# Editing a nanobody against a DUF2173 protein

The nanobody covered a mixed surface on a DUF2173 domain-containing protein from Gammaproteobacteria: a partly hydrophobic patch of strands, flanked by helices, loops and both ends of the chain.

Target: MNEHILARVPGALAYFVFSAEGQRLSSVTTDAGRLDESTLDLLGHVCVANKAIANMEMRGWEGVSGIAGFYPVESFVFVGVNLSVVAGSSHAFVLDNEGADYETAQRVLSELEN

Starting nanobody: QVQLVESGGGLVQAGGSLRLSCAASGSDLLILRTGWYRQAPGKERELVAAIAPSGTTKYADSVKGRFTISRDNAKNTVYLQMNSLKPEDTAVYYCNFKILDADEDPAGGVDYWGKGTPVTVSS

The predicted pose of the binder on its target:
Amino acid sequence: MNEHILARVPGALAYFVFSAEGQRLSSVTTDAGRLDESTLDLLGHVCVANKAIANMEMRGWEGVSGIAGFYPVESFVFVGVNLSVVAGSSHAFVLDNEGADYETAQRVLSELEN
Amino acid sequence: QVQLVESGGGLVQAGGSLRLSCAASGSDLLILRTGWYRQAPGKERELVAAIAPSGTTKYADSVKGRFTISRDNAKNTVYLQMNSLKPEDTAVYYCNFKILDADEDPAGGVDYWGKGTPVTVSS
Repeated sequence: MNEHILARVPGALAYFVFSAEGQRLSSVTTDAGRLDESTLDLLGHVCVANKAIANMEMRGWEGVSGIAGFYPVESFVFVGVNLSVVAGSSHAFVLDNEGADYETAQRVLSELEN
Repeated sequence: QVQLVESGGGLVQAGGSLRLSCAASGSDLLILRTGWYRQAPGKERELVAAIAPSGTTKYADSVKGRFTISRDNAKNTVYLQMNSLKPEDTAVYYCNFKILDADEDPAGGVDYWGKGTPVTVSS
């Protein structure tokens, strides 16, 4: 089973892959009570929506400012009061904020994409 | 055990078209990336096209505008539509699936390769 991927990232509760439309394609979780397939599917839609908004905003900002570097947005972090999401282009970790290591999460996502 | 089944290769005249497909067998696959590579006689294997689960694509410069990669997530299948074929496209084409498989590699992502499908483009 692929649950070992969660051990690579301090604080990781779940890892999932999502489609262009934000649908959950596959996932692993140690917290099925809160982070089951349907819950991760909803979060996949959030990830796609946020990346789309960020890309639109940064394309606009670069056009006005004349400064390049933010577009296209490669990844983002959404930090809630108790839970966080670290998302790349097609996949994400859900982290427990207590003990979360956001940098390691981003590094692992980048390694898996390559 | 992941197994890849390729099809669609063959002999075609320049200007023609072929459609390659490759299906990954197995349940509950965590597919991170899929793509096609090719290797012509005496040359190194090169990337032709890749596609992420999000639909993001990457193409070799030599095939942009002529080849289209696509996938069917429900069938774990990747396709390569090859149009306007040239003799220079003659090669063995290999499908590739990068799958999360922590049992095979503690780092996570493992590349699985098809057996290869010969494509010959005659002038």

Numbering is sequential along each chain and follows no antibody scheme. All structures and binding outcomes here were computed, not measured. Each mutant was built on the best design so far, called the working design, and compared with it. Edits always refer to the binder.

## P53→L

P53→L gave a predicted loss of affinity. This CDR2 proline had rested against target V17 and S90. Leucine is larger and frees the backbone, but the mutant had no reliable docking, leaving the cause open.

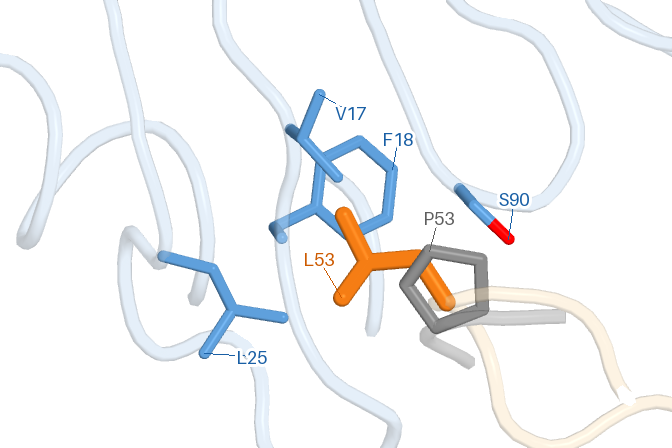
P53→L overlaid on the earlier pose near target V17, L25 and S90, with the old side chain gray, the new one orange and target residues blue. Only one of the repeated predictions is pictured each time, with dashes for its possible hydrogen bonds; the text counts only contacts that most of the models share.

## L30→S

L30→S was predicted to be unfavorable for binding. In CDR1, leucine had covered target strand residues V17 and S26. The mutant could not be placed confidently, perhaps because a small, polar serine would leave the valine exposed.

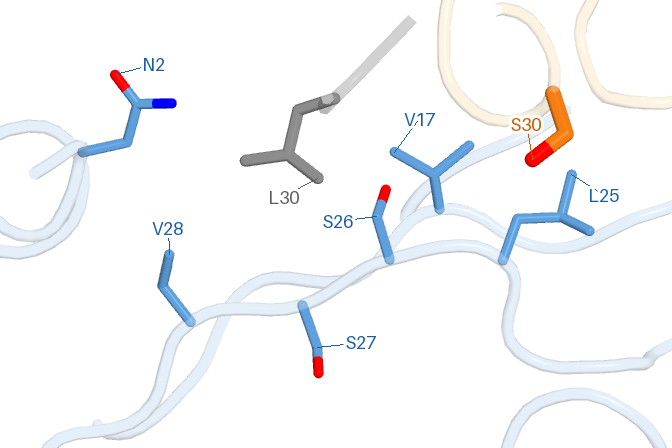
L30→S overlaid on the earlier pose near target V17 and S26.

## D101→I

Against the working design, D101→I likely lost on binding. The CDR3 aspartate had only grazed target N2, so its contacts hardly explain why no convincing complex emerged.

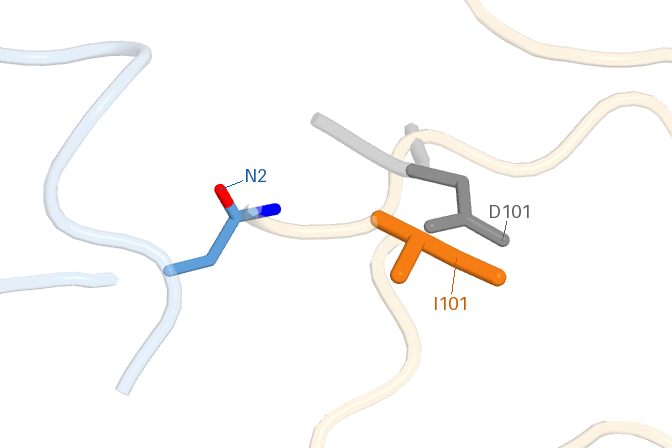
D101→I beside target N2.

## L100→F

With L100→F, the modelled association seemed to deteriorate. This CDR3 leucine had nestled against target N2, I5 and Y15, with a backbone hydrogen bond to N2. Phenylalanine's placement was uncertain; its rigid ring may have fitted poorly despite being hydrophobic.

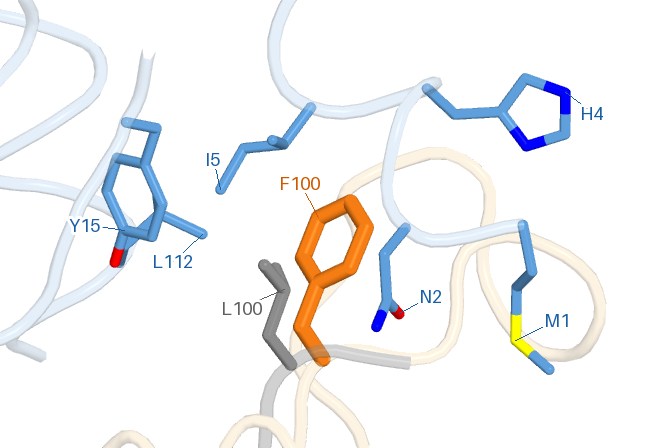
L100→F among target N2, I5 and Y15.

## K98→S + L100→R + D103→E + P106→E

These CDR3 edits brought a predicted drop in affinity, with no dependable pose. K98 had hydrogen-bonded to the backbone of target E111, L112 and N114, and D103 to that of M1, while P106 had brushed R8. Serine would lack lysine's reach, and arginine would put charge into L100's hydrophobic site, but neither was tested alone.

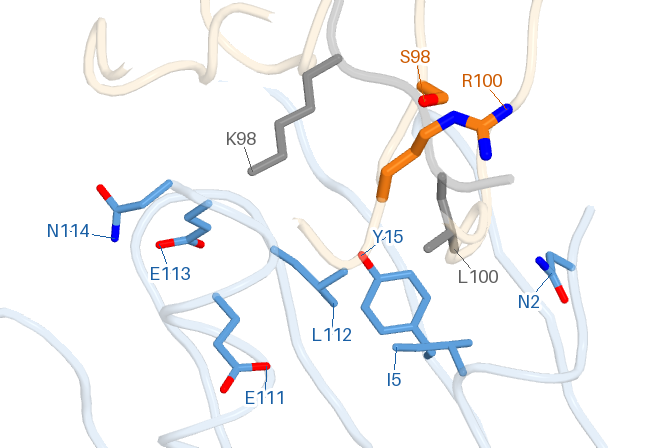
L100→R and K98→S near target I5, Y15, E111 and L112.

## L32→F

The computed effect of L32→F on binding was unfavorable. This CDR1 leucine had leaned on L112 in a target helix. No trustworthy arrangement emerged, hinting that shape mattered as well as hydrophobicity.

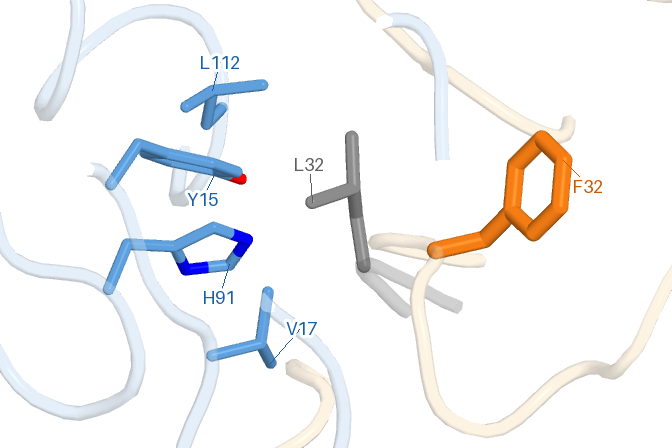
L32→F near target Y15, V17 and L112.

## L32→P

L32→P likely bound less well than the working design, and its modelled position was also unresolved. Proline would reach less far toward target L112 and could distort CDR1.

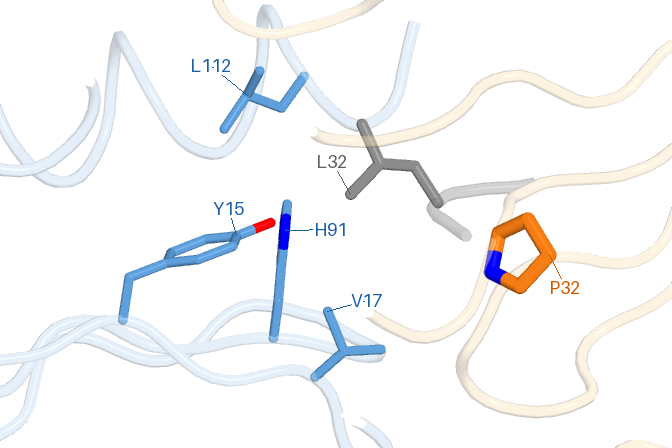
L32→P overlaid on the earlier pose near target V17 and L112.

## A102→N

With A102→N, the predicted association seemed to weaken. The CDR3 alanine had touched target H4 and hydrogen-bonded to N2 through its backbone. The docking became doubtful, possibly because a polar amide was costly to bury there.

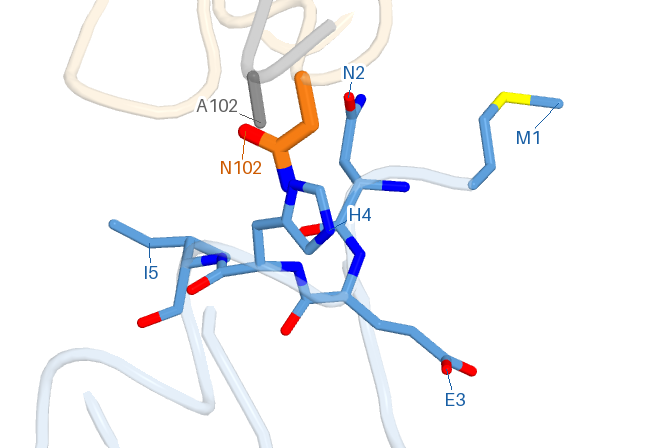
A102→N near target N2 and H4.

## I31→A + S54→G + D101→S + A102→I

This mutant showed a predicted affinity loss and no credible pose. I31 in CDR1 and D101 had barely met target V17 and N2, respectively, while S54 in CDR2 had lain against S90. Three side chains shrank and the one beside target H4 grew, so the cause could not be singled out.

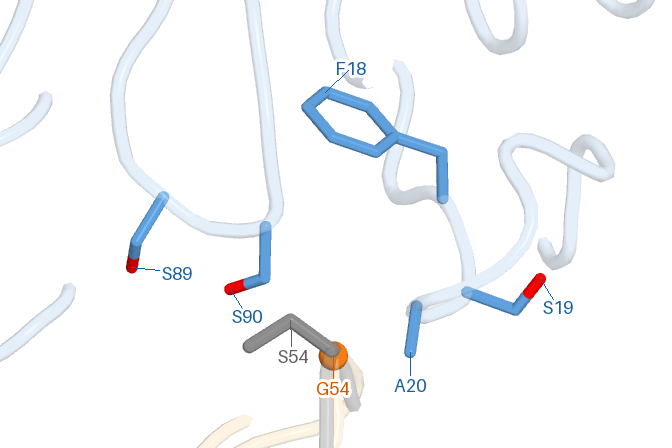
S54→G near target S89 and S90.

## L30→M + L32→Q + S54→D + L100→N

This combination was computed to be unfavorable for binding, and the complex remained ill-defined. It replaced three leucines that had contacted target V17, L112 and Y15, two with polar amides, and added charge beside target S90. Weaker hydrophobic packing was a plausible but unisolated cause.

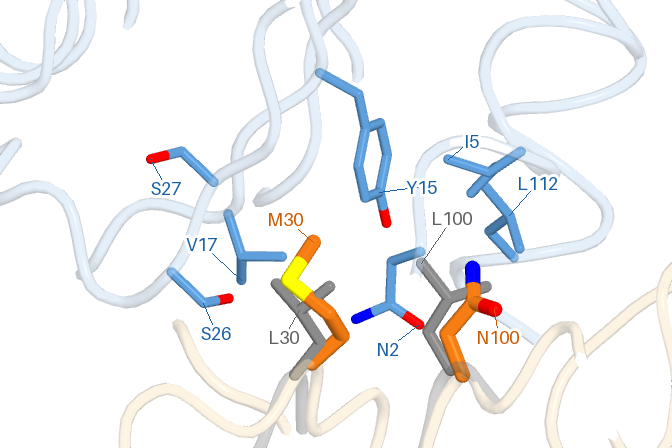
L30→M and L100→N near target I5, Y15, V17 and S26.

## G108→N

G108→N likely fell behind the working design in predicted binding. The CDR3 glycine had only skimmed target R8 and L112. The mutant's pose was unreliable; the loop may have needed glycine's small size or flexibility.

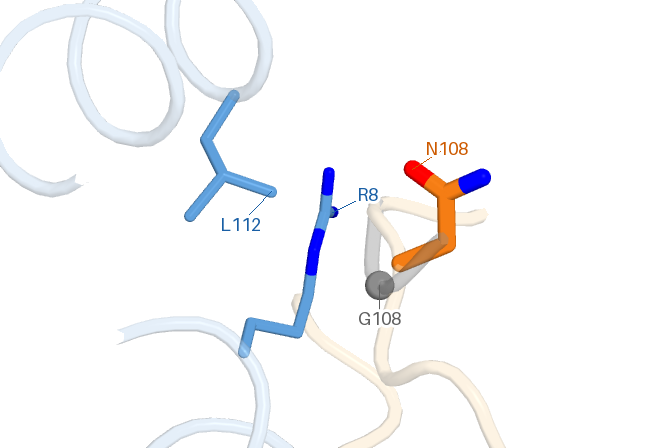
G108→N near target R8 and L112.

## P53→L + K98→R + A102→L + A107→G

With these edits, the modelled association seemed to improve, and this mutant became the working design. The binder shifted. L53 kept target S90 and exchanged V17 for L25, a natural partner for leucine. R98 retained hydrogen bonds to the backbone of target E111 and L112, but not N114.

L102 gave up alanine's contacts with target N2 and H4 to pack against I5 and V28. G107 kept its backbone bond to target R8 and added a backbone-to-backbone bond with E3.

Elsewhere, binder L32 moved from target L112 to V17, L30 gained L25, and R33 reached N114. Binder S54 left target S90, and framework N73 left L25. No single edit earned the credit. Since P53→L had lost alone, its effect apparently depended on its companions, or they outweighed it.

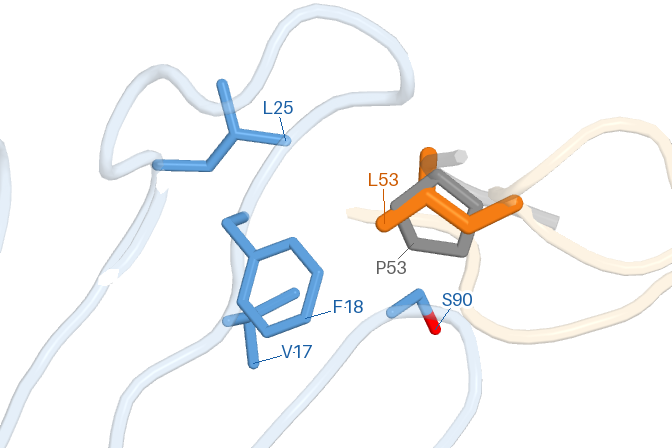
P53→L near target V17, L25 and S90.

## R33→K + S54→K + L100→G + L102→Y

These edits led to a predicted loss of affinity, without a well-defined docking. R33 in CDR1 had hydrogen-bonded to target E113's backbone, and S54 had touched S89. Glycine removed the side chain covering target Y15, while tyrosine added bulk by I5 and V28. Any of the four could have contributed.

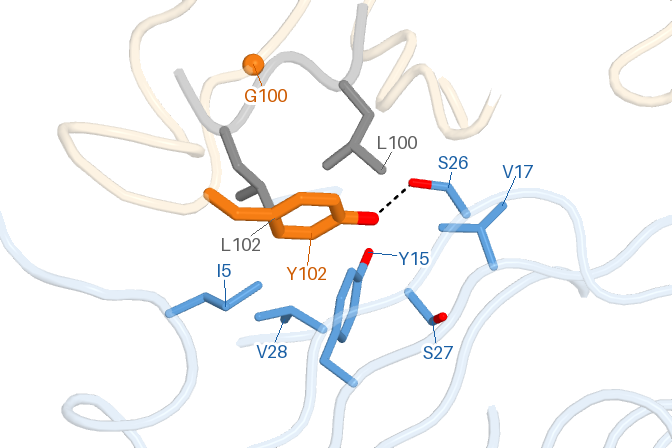
L102→Y and L100→G near target I5, Y15 and V28.

## L32→N

L32→N was modelled as unfavorable for binding. Asparagine traded leucine's packing on target V17 for a hydrogen bond to L112's backbone, and the pose moved. Binder L102 gained target Y15 and S26, but R33 lost E113 and N114, and R98 lost its bond to E111. The new contacts apparently did not repay those losses.

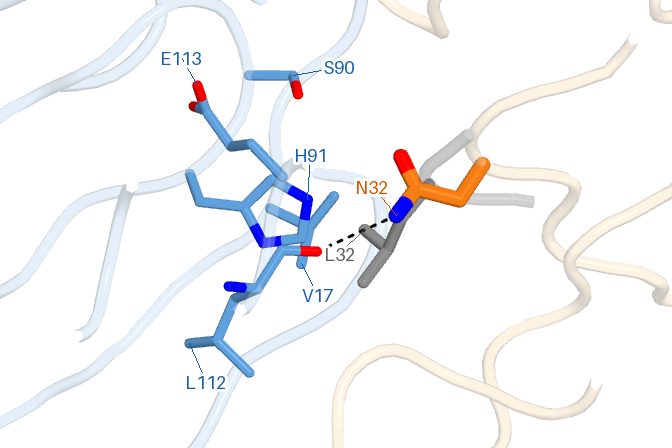
L32→N near target V17 and L112.

## S54→D

S54→D likely beat the working design on predicted binding and was carried forward. Serine had simply touched target S89. Aspartate formed a salt bridge with K51 in a target helix and a backbone hydrogen bond to S90.

Binder L100 gained target V17 and L102 gained Y15, although the bonds from R33 to target E113 and G107 to E3 disappeared. Charge pairing plausibly helped. The earlier losing mutant containing D54 had used a different background and also replaced three leucines.

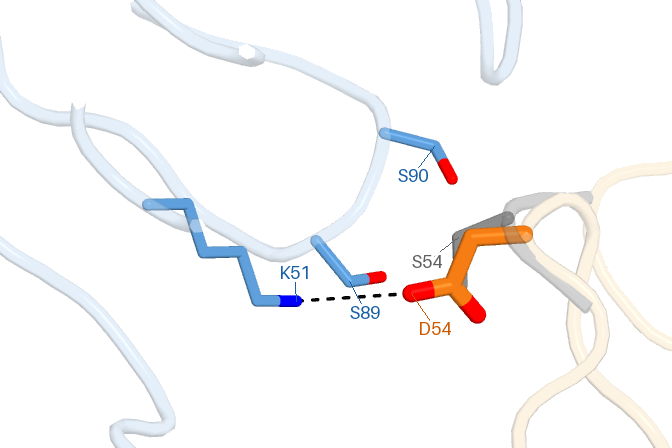
S54→D with target K51, S89 and S90.

## P106→S

With P106→S, the computed association seemed to strengthen, and the edit was kept. The CDR3 proline had packed against target H4 and shared a backbone hydrogen bond with I5. Serine only grazed M1 and E3, but neighboring G107 regained its backbone bond with target E3. Serine's own contacts did not explain the gain; a more flexible loop may have settled better.

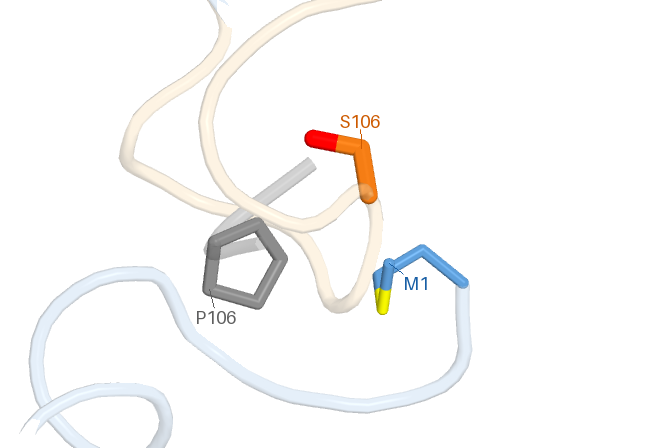
P106→S near target M1, with the old binder overlaid on the new pose.

## The resulting design

The best design overall carried P53→L + S54→D + K98→R + A102→L + P106→S + A107→G. Its predicted binding was far better than the start's, with moderate confidence in the interface.

Final nanobody: QVQLVESGGGLVQAGGSLRLSCAASGSDLLILRTGWYRQAPGKERELVAAIALDGTTKYADSVKGRFTISRDNAKNTVYLQMNSLKPEDTAVYYCNFRILDLDEDSGGGVDYWGKGTPVTVSS

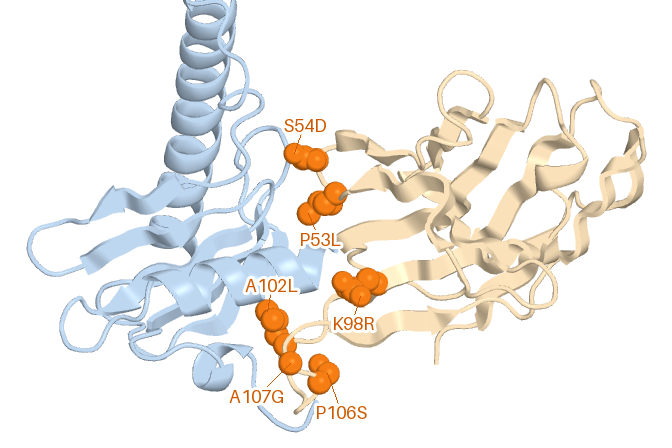
The final complex, with the target pale blue, the binder pale orange and side chains that differ from the start as orange spheres.

## What this target wants

The predictions favored aliphatic side chains over the target's strands: binder L30 on V17 and L25, L32 on V17, L100 on Y15 and V17, and L102 on Y15 and S26 through V28. L53 covered target L25 and S90, but succeeded only alongside other edits.

At the edges, the favored design used long, basic side chains, R33 and R98, to bond to the target backbone from E111 to E113. At the target's N-terminal end, binder D105 packed on N2 and E3, and G107's backbone bonded to E3 and R8. Serine was preferred to proline at binder position 106. Aspartate was favored at 54, although its salt bridge to target K51 was not among the final model's main contacts.

The predictions argued against serine at binder position 30, phenylalanine, proline or asparagine at 32, phenylalanine at 100, and asparagine at 102. They also disfavored D101→I and G108→N, so light contact did not make a position safe to change.